Mutating a helical minibinder against a DUF5069 protein

The target was a DUF5069 domain-containing protein from Nitrospirota.

Target sequence: MKLRRPQEELAGCSWLARIVDKVWASQQSDFPLLYRLSLGSPIGIDGFFLRHFKMTFRHFREAVLETRNDENLAQWFLSQPGVNAATITKWNKDGPKLGTSGYPGSMLLHIMKWFVYPKALKQPVNSLFEIIEQDEAP

Starting binder sequence: QLKSALKKAIEEFEKLQKKFTDLFDKIIELKLKNKNSKKEKLKLKRLELILEKMEKELFYAMIPVLKVLKKLEEEEEEEEKKKKKKKK

Co-folded model of the target and the binder:
Amino acid sequence: MKLRRPQEELAGCSWLARIVDKVWASQQSDFPLLYRLSLGSPIGIDGFFLRHFKMTFRHFREAVLETRNDENLAQWFLSQPGVNAATITKWNKDGPKLGTSGYPGSMLLHIMKWFVYPKALKQPVNSLFEIIEQDEAP
Amino acid sequence: QLKSALKKAIEEFEKLQKKFTDLFDKIIELKLKNKNSKKEKLKLKRLELILEKMEKELFYAMIPVLKVLKKLEEEEEEEEKKKKKKKK
């Protein structure tokens, strides 16, 4: 099962394509446990994303399933009260920095390095986006 | 054994995650109403402090899940090494 990369944009917004893919993947019987635990999780990137845009996971998940495709979801996303050019620009700047010094997520990055992505212990990986990209690189 | 321990660890994590997400959803709904009197702003700050404490509890509940998963992954790697040695 492959999700779009963290940096891949939907509606001009990084991470959105990936969280959409996780919602669809959650409809499959072979949904991986780590994706299940991370989906909409308040202590993961999904949670930071949803808090930033002032969305609940329940409303987001419903929107993904009801809109059924990227084009309709993008229209829904751009219509949300917490979503505008400024909040998208800020997310695209700050989101990729989650886990780095001065940004939220450093505890999660440490846990992920030690328990989930041990290959990252040997590399200078400093953000949550980077650890996912490194683990999923071909 | 490891699979039973994993099931129990996941159940505890998901129980705490539900409590957290219910509170988080409530906080978001309050923020979106734009009816934030001085009394409601104080309530919102109080709820956010509770959420911060729950976040730490949730991280701690995740550790047992990841420890058991790491052990299961190590067992699978050792079995694959044994199969490769037999083929050589």

The structures and the effect of every mutation were inferred from computational predictions, not measured.

The first trial, F24R+I28N+L66Y, was predicted to diminish binding severely. Binder F24 had rested against target R51, I28 against target K54 and T56, and L66 against target F115 and V116. The variant could not be placed reliably, perhaps because all three hydrophobic side chains became more polar. The starting design remained the template, the best design so far.

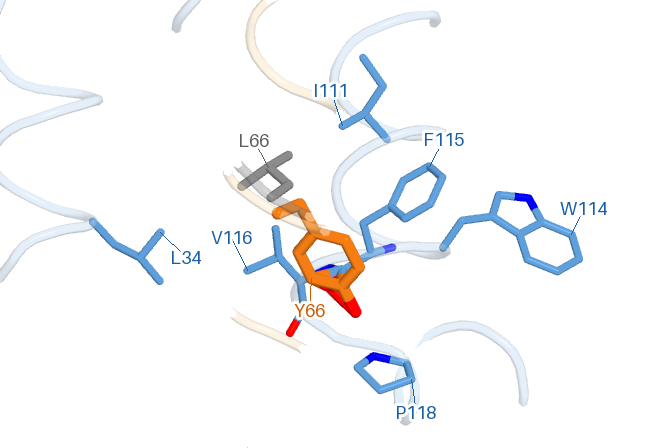
L66Y near target F115 and V116, with the old side chain gray, the new one orange and target residues blue. Only one of the repeated predictions is pictured each time, with dashes for its possible hydrogen bonds; the description keeps to bonds found in a majority of the models.

With E55R+K87F, the modelled interface improved, and this became the template. Binder E55 had only grazed target I43, while the longer arginine also brushed P42 and R51. Binder I63 gained packing against target I111, and position 87 made no lasting contact. These light contacts did not clearly explain the gain.

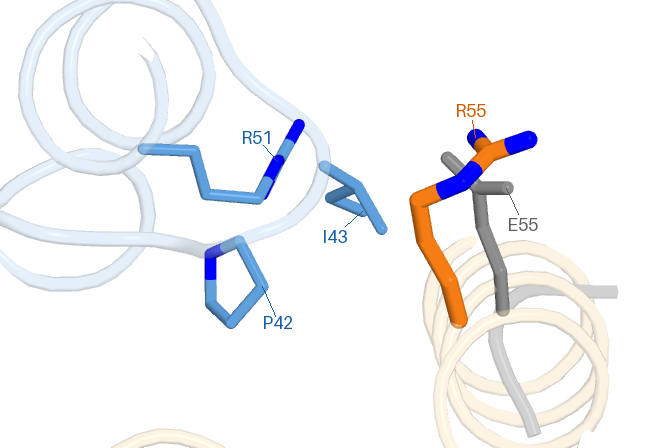
E55R beside target P42, I43 and R51.

Predicted affinity fell sharply with L6V+E14D+Q17H. Binder E14 had formed a salt bridge with target R36, Q17 a hydrogen bond to target S41, and L6 a glancing contact with target L33. No dependable pose emerged, possibly because the shorter or stiffer replacements could not reach those partners.

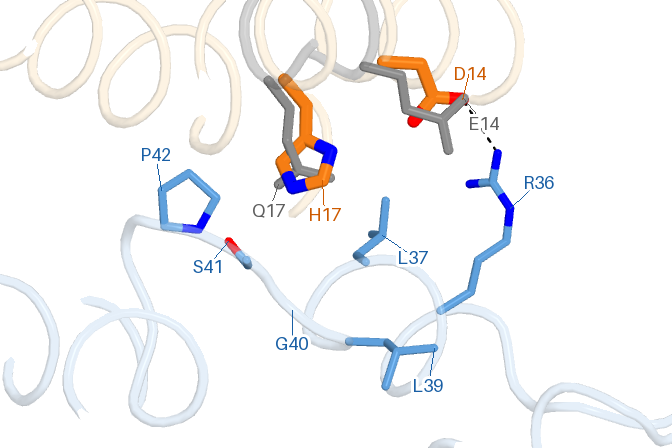
Q17H and E14D with target R36, S41 and P42.

Q17V+F20L made the modelled interface deteriorate badly. Both original binder residues had leaned on target P42, and valine could not supply glutamine's hydrogen bond to target S41. That loss may have mattered, but the variant's placement was too uncertain to tell.

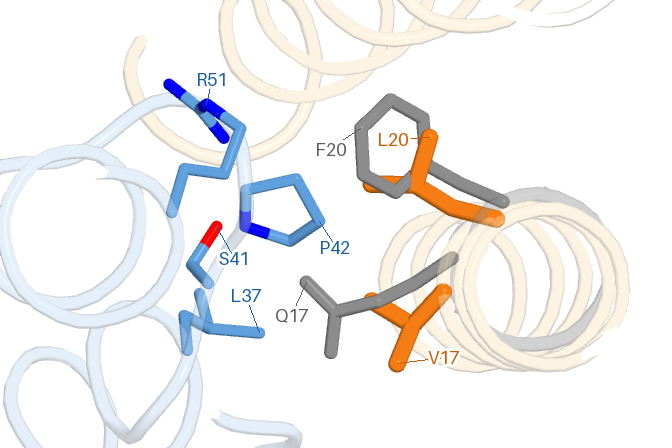
Q17V and F20L, laid onto the earlier pose, near target S41 and P42.

D25N+L66Q was predicted to diminish binding greatly. Binder D25 had sat against target T56, and L66 against target F115 and V116. Again there was no trustworthy pose; removing a negative charge and offering an amide to a greasy patch were both plausible costs.

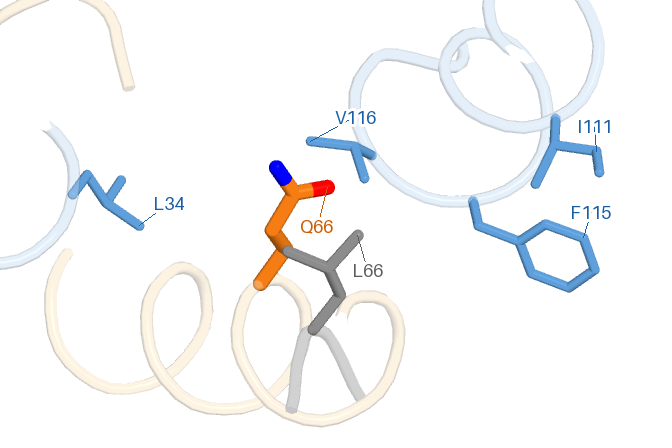
L66Q with target I111, F115 and V116.

After L66F+K67P+L69F, predicted affinity fell steeply. The old contacts with target F115, V116 and L33 survived, while binder F66 added target I111 and F69 added target L34. The contacts therefore did not explain the fall, although proline, lacking a backbone amide hydrogen, may have strained the binder's second helix.

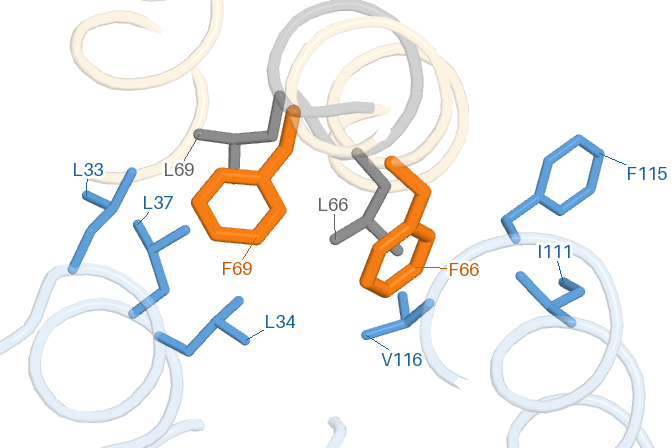
L66F and L69F among target L33, L34, I111 and F115.

E14M+F20M+F59W left predicted affinity about the same and was not kept. Binder M14 gave up the salt bridge to target R36, M20 reached target I43 as well as P42, and W59 covered the same target patch as phenylalanine: I43, M107, L108 and I111. Binder Q17 gained a hydrogen bond to the backbone of target L37, so gains and losses may have cancelled.

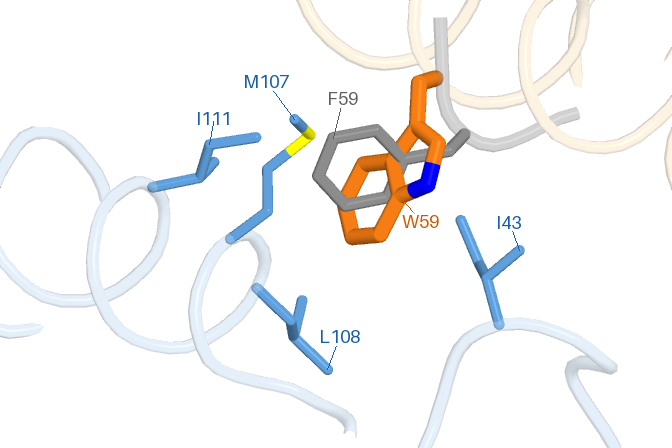
F59W against target I43, M107, L108 and I111.

I10V+F13Y+K85L was predicted to boost binding and became the template. Binder F13 had lain against target L37 and I43. Tyrosine kept the L37 packing and hydrogen-bonded to that residue's backbone and to target S41, which binder Q17 relinquished. Binder V10 touched target L37 as well as L33, while position 85 stayed out of the interface. A ring with a polar tip seemed well suited here, though its effect was not isolated.

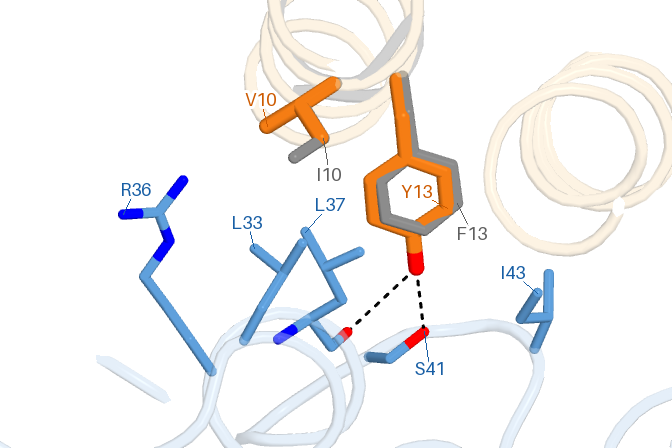
F13Y and I10V with target L33, L37 and S41.

The modelled interface deteriorated markedly with D25N+K88F. In this template, binder D25 packed against target T56 and formed a salt bridge with target R58; asparagine merely grazed T56. Binder Y13 also lost its bond to the target L37 backbone, and position 88 had no stable partner. Both trials containing D25N had now fared poorly, suggesting that the charge mattered.

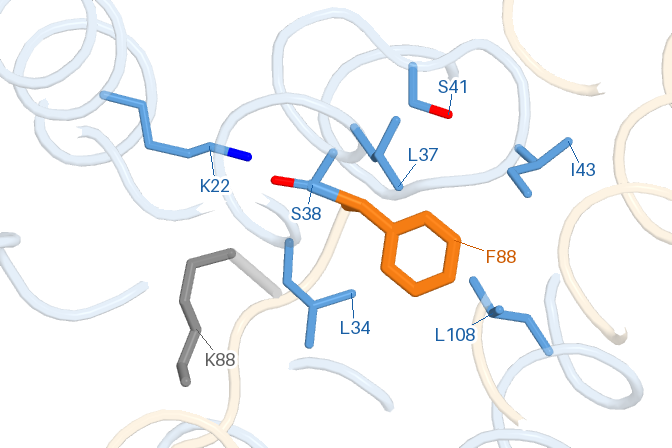
K88F, with the old binder laid onto the new pose, and target K22, L34, L37 and I43.

I28W+L58F+K88W brought a large fall in predicted affinity. Binder W28 traded packing on target K54 for a hydrogen bond to its backbone and reached target H59. Binder F58 stayed on target P42 and I43, but Q17 and R55 both lost their hold on P42, hinting at crowding. Binder W88 made no persistent contact, and the cause remained uncertain.

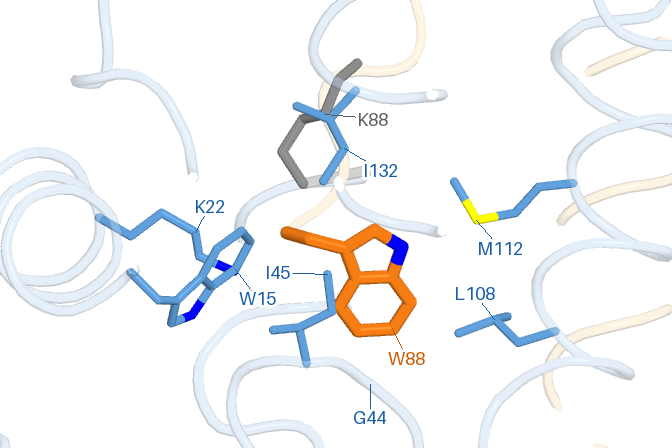
K88W with target W15, K22, I45 and M112.

V10Y+F59Q+K82S was predicted to diminish binding strongly. Binder Q59 retained only target I43, abandoning M107, L108 and I111, as might be expected of a polar group on a hydrophobic surface. Binder Y10 spread onto target R36, while E14 lost its salt bridge there. Either change could have been costly; position 82 lay outside the interface.

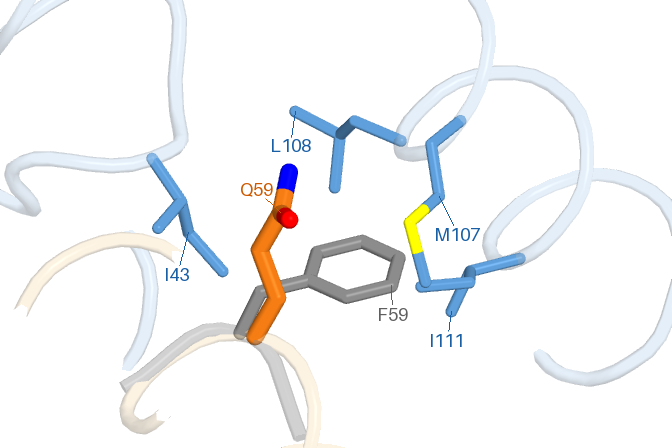
F59Q with target I43, M107, L108 and I111.

With L23V+K88L, the modelled interface was essentially unchanged, and the template stood. Neither binder position engaged the target consistently before or after.

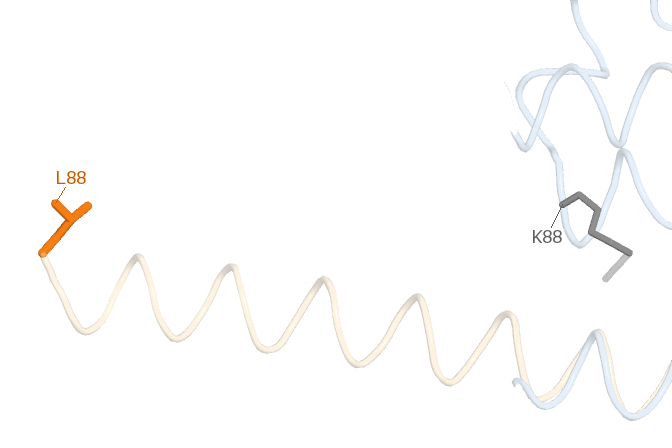
K88L, with the old binder laid onto the new pose and no target residue close enough to draw.

Predicted affinity held level with K67R+L85F+K86R, which was not carried forward. Binder R67 touched target F115 more lightly than lysine had, suggesting that this contact was dispensable. Binder positions 85 and 86 remained unengaged.

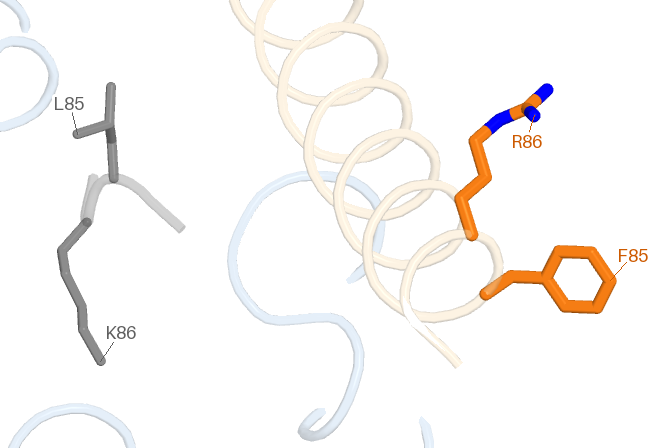
L85F and K86R, with the old binder laid onto the new pose and no target residue within drawing range.

V10A+L66I+K88G made the modelled interface deteriorate. Binder A10 kept target L37 but no longer reached L33, which binder L69 also lost. Binder I66 still met target F115, and position 88 had no regular contact. Uncovering L33 was a plausible cause, though isoleucine's different branching could have contributed.

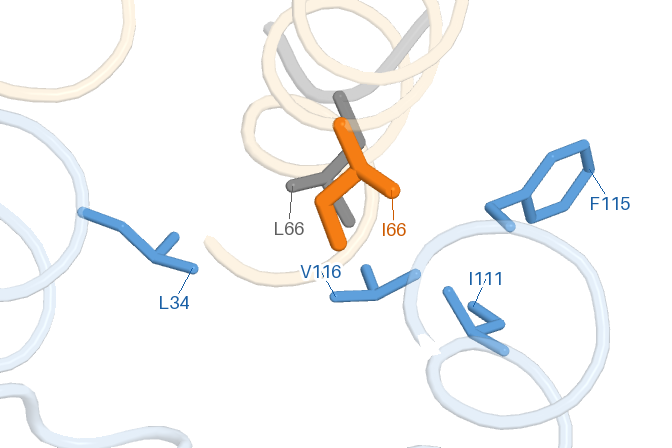
L66I near target L34, I111, F115 and V116.

Predicted affinity rose with F20E+E76L, giving a new template. Binder E20 lay against target P42 as phenylalanine had, and position 76 stayed clear of the target. Elsewhere, binder R55 settled against target R51, L66 gained target V116, and M62 exchanged target L37 for L108. The new carboxylate may have eased the approach of the two arginines, although no salt bridge from it appeared.

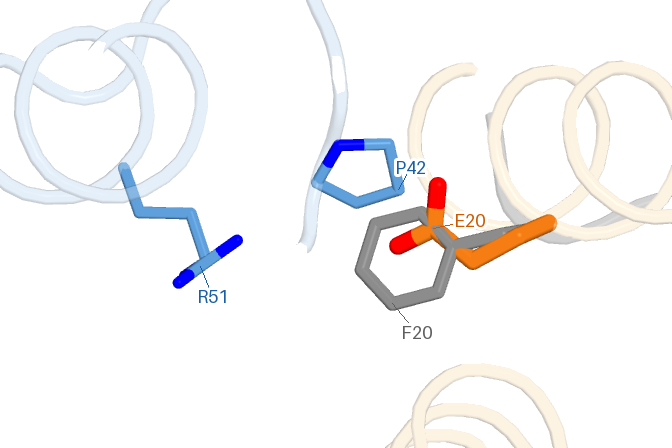
F20E beside target P42 and R51.

L58Y+K70I was predicted to diminish binding substantially. Binder Y58 kept target P42 and I43 and added a hydrogen bond to S41, and I70 sat more firmly on target F115 than lysine had. Only binder E14's packing against target L37 was lost, so the contacts offered little explanation. Still, both aromatic replacements of binder L58 had accompanied large losses.

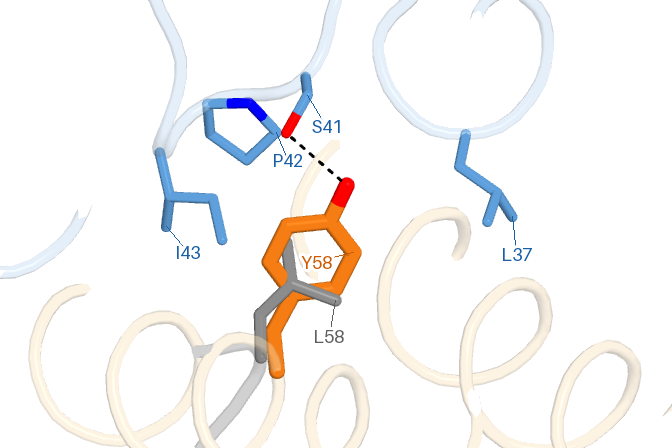
L58Y among target L37, S41, P42 and I43.

With V10W+E14Q+L58I, predicted affinity fell. Binder W10 extended onto target R36, while Q14 lost both the salt bridge to that arginine and the packing against target L37. Binder I58 held target I43 but let go of P42. The extra bulk at position 10 apparently did not make up for these losses.

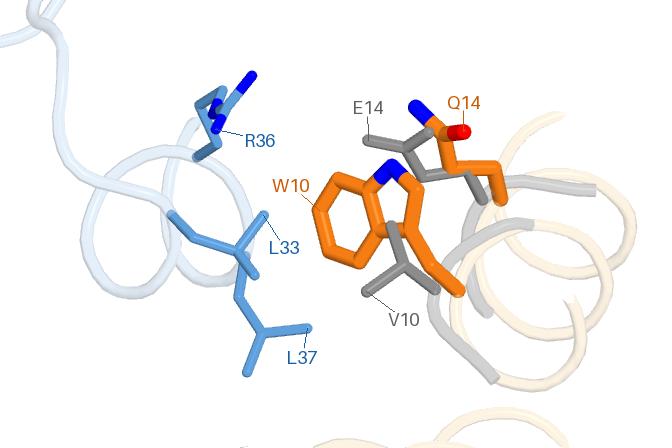
V10W and E14Q with target L33, R36 and L37.

The modelled interface improved with I28Y+F59M+M62L, and all three entered the template. Binder Y28 kept target T56 and exchanged K54 for H59. Binder M59 preserved phenylalanine's whole hydrophobic patch, whereas L62 only skimmed target I43 and L108, where methionine had packed. Binder R55 gained target I43, and Y60 gained target M107. A flexible side chain at 59 may have let its neighbours settle, but no single mutation could be credited.

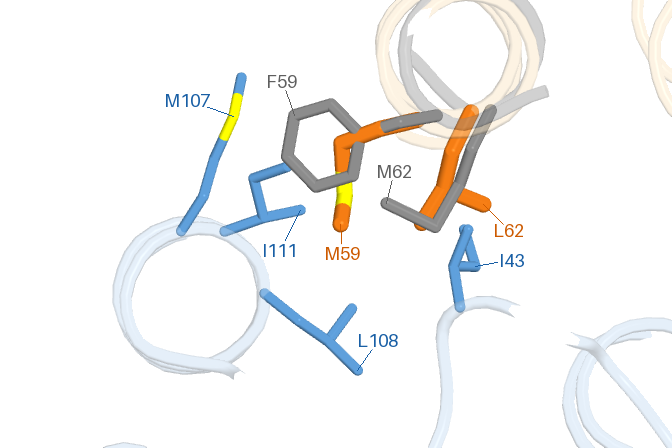
F59M and M62L with target I43, M107, L108 and I111.

Y28V+R55E was predicted to diminish binding. Binder V28 lost target H59 and lay against K54, M55 and T56. Binder E55 replaced a close pairing of like charges with a salt bridge to target R51, yet it lost target P42, as did binder Q17. The packing surrendered seemingly outweighed the better charge match.

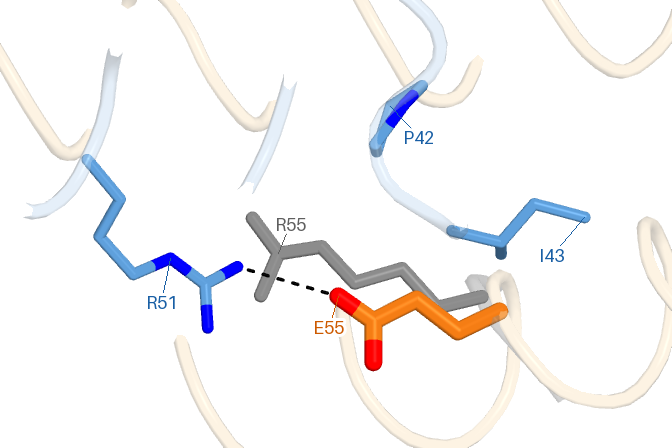
R55E beside target P42, I43 and R51.

The best design overall was the template formed by I28Y+F59M+M62L, with predicted binding far better than at the start. In full, it carried I10V+F13Y+F20E+I28Y+E55R+F59M+M62L+E76L+K85L+K87F.

Final binder sequence: QLKSALKKAVEEYEKLQKKETDLFDKIYELKLKNKNSKKEKLKLKRLELILEKMRKELMYALIPVLKVLKKLEEELEEEEKKKKLKFK

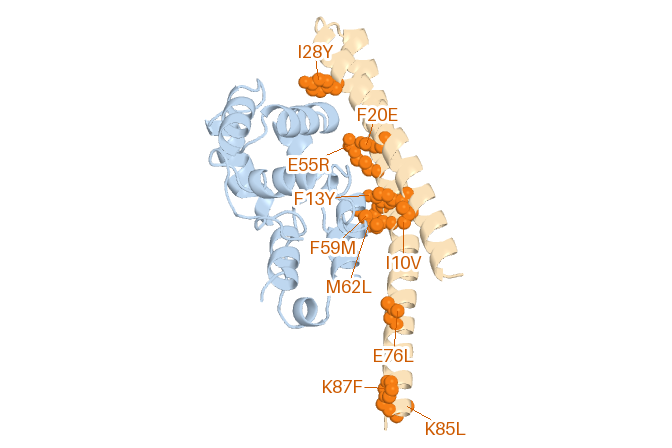
The final complex, with the target pale blue, the binder pale orange and side chains that differ from the start as orange spheres.

Because mutations always came in groups, preferences at single positions remained inferences. On the binder's first helix, the predictions favored a modest hydrophobe at 10 against target L33, tyrosine at 13 bonding to target S41 and the L37 backbone, and glutamate at 14 facing target R36. They also favored glutamine at 17 and glutamate at 20 over target P42, phenylalanine at 24 and aspartate at 25 by target T56, and tyrosine at 28 reaching target H59.

On the second helix, they favored arginine at 55 and leucine at 58 over target P42 and I43, a hydrophobe such as methionine at 59 spanning target I43, M107, L108 and I111, and leucines at 66 and 69 covering target F115 and L33. They argued against polar groups at binder 59 or 66, aromatics at 58, very small or bulky residues at 10, loss of the charge at 25 and proline within the helix. An added hydrogen bond or salt bridge did not by itself assure higher predicted affinity.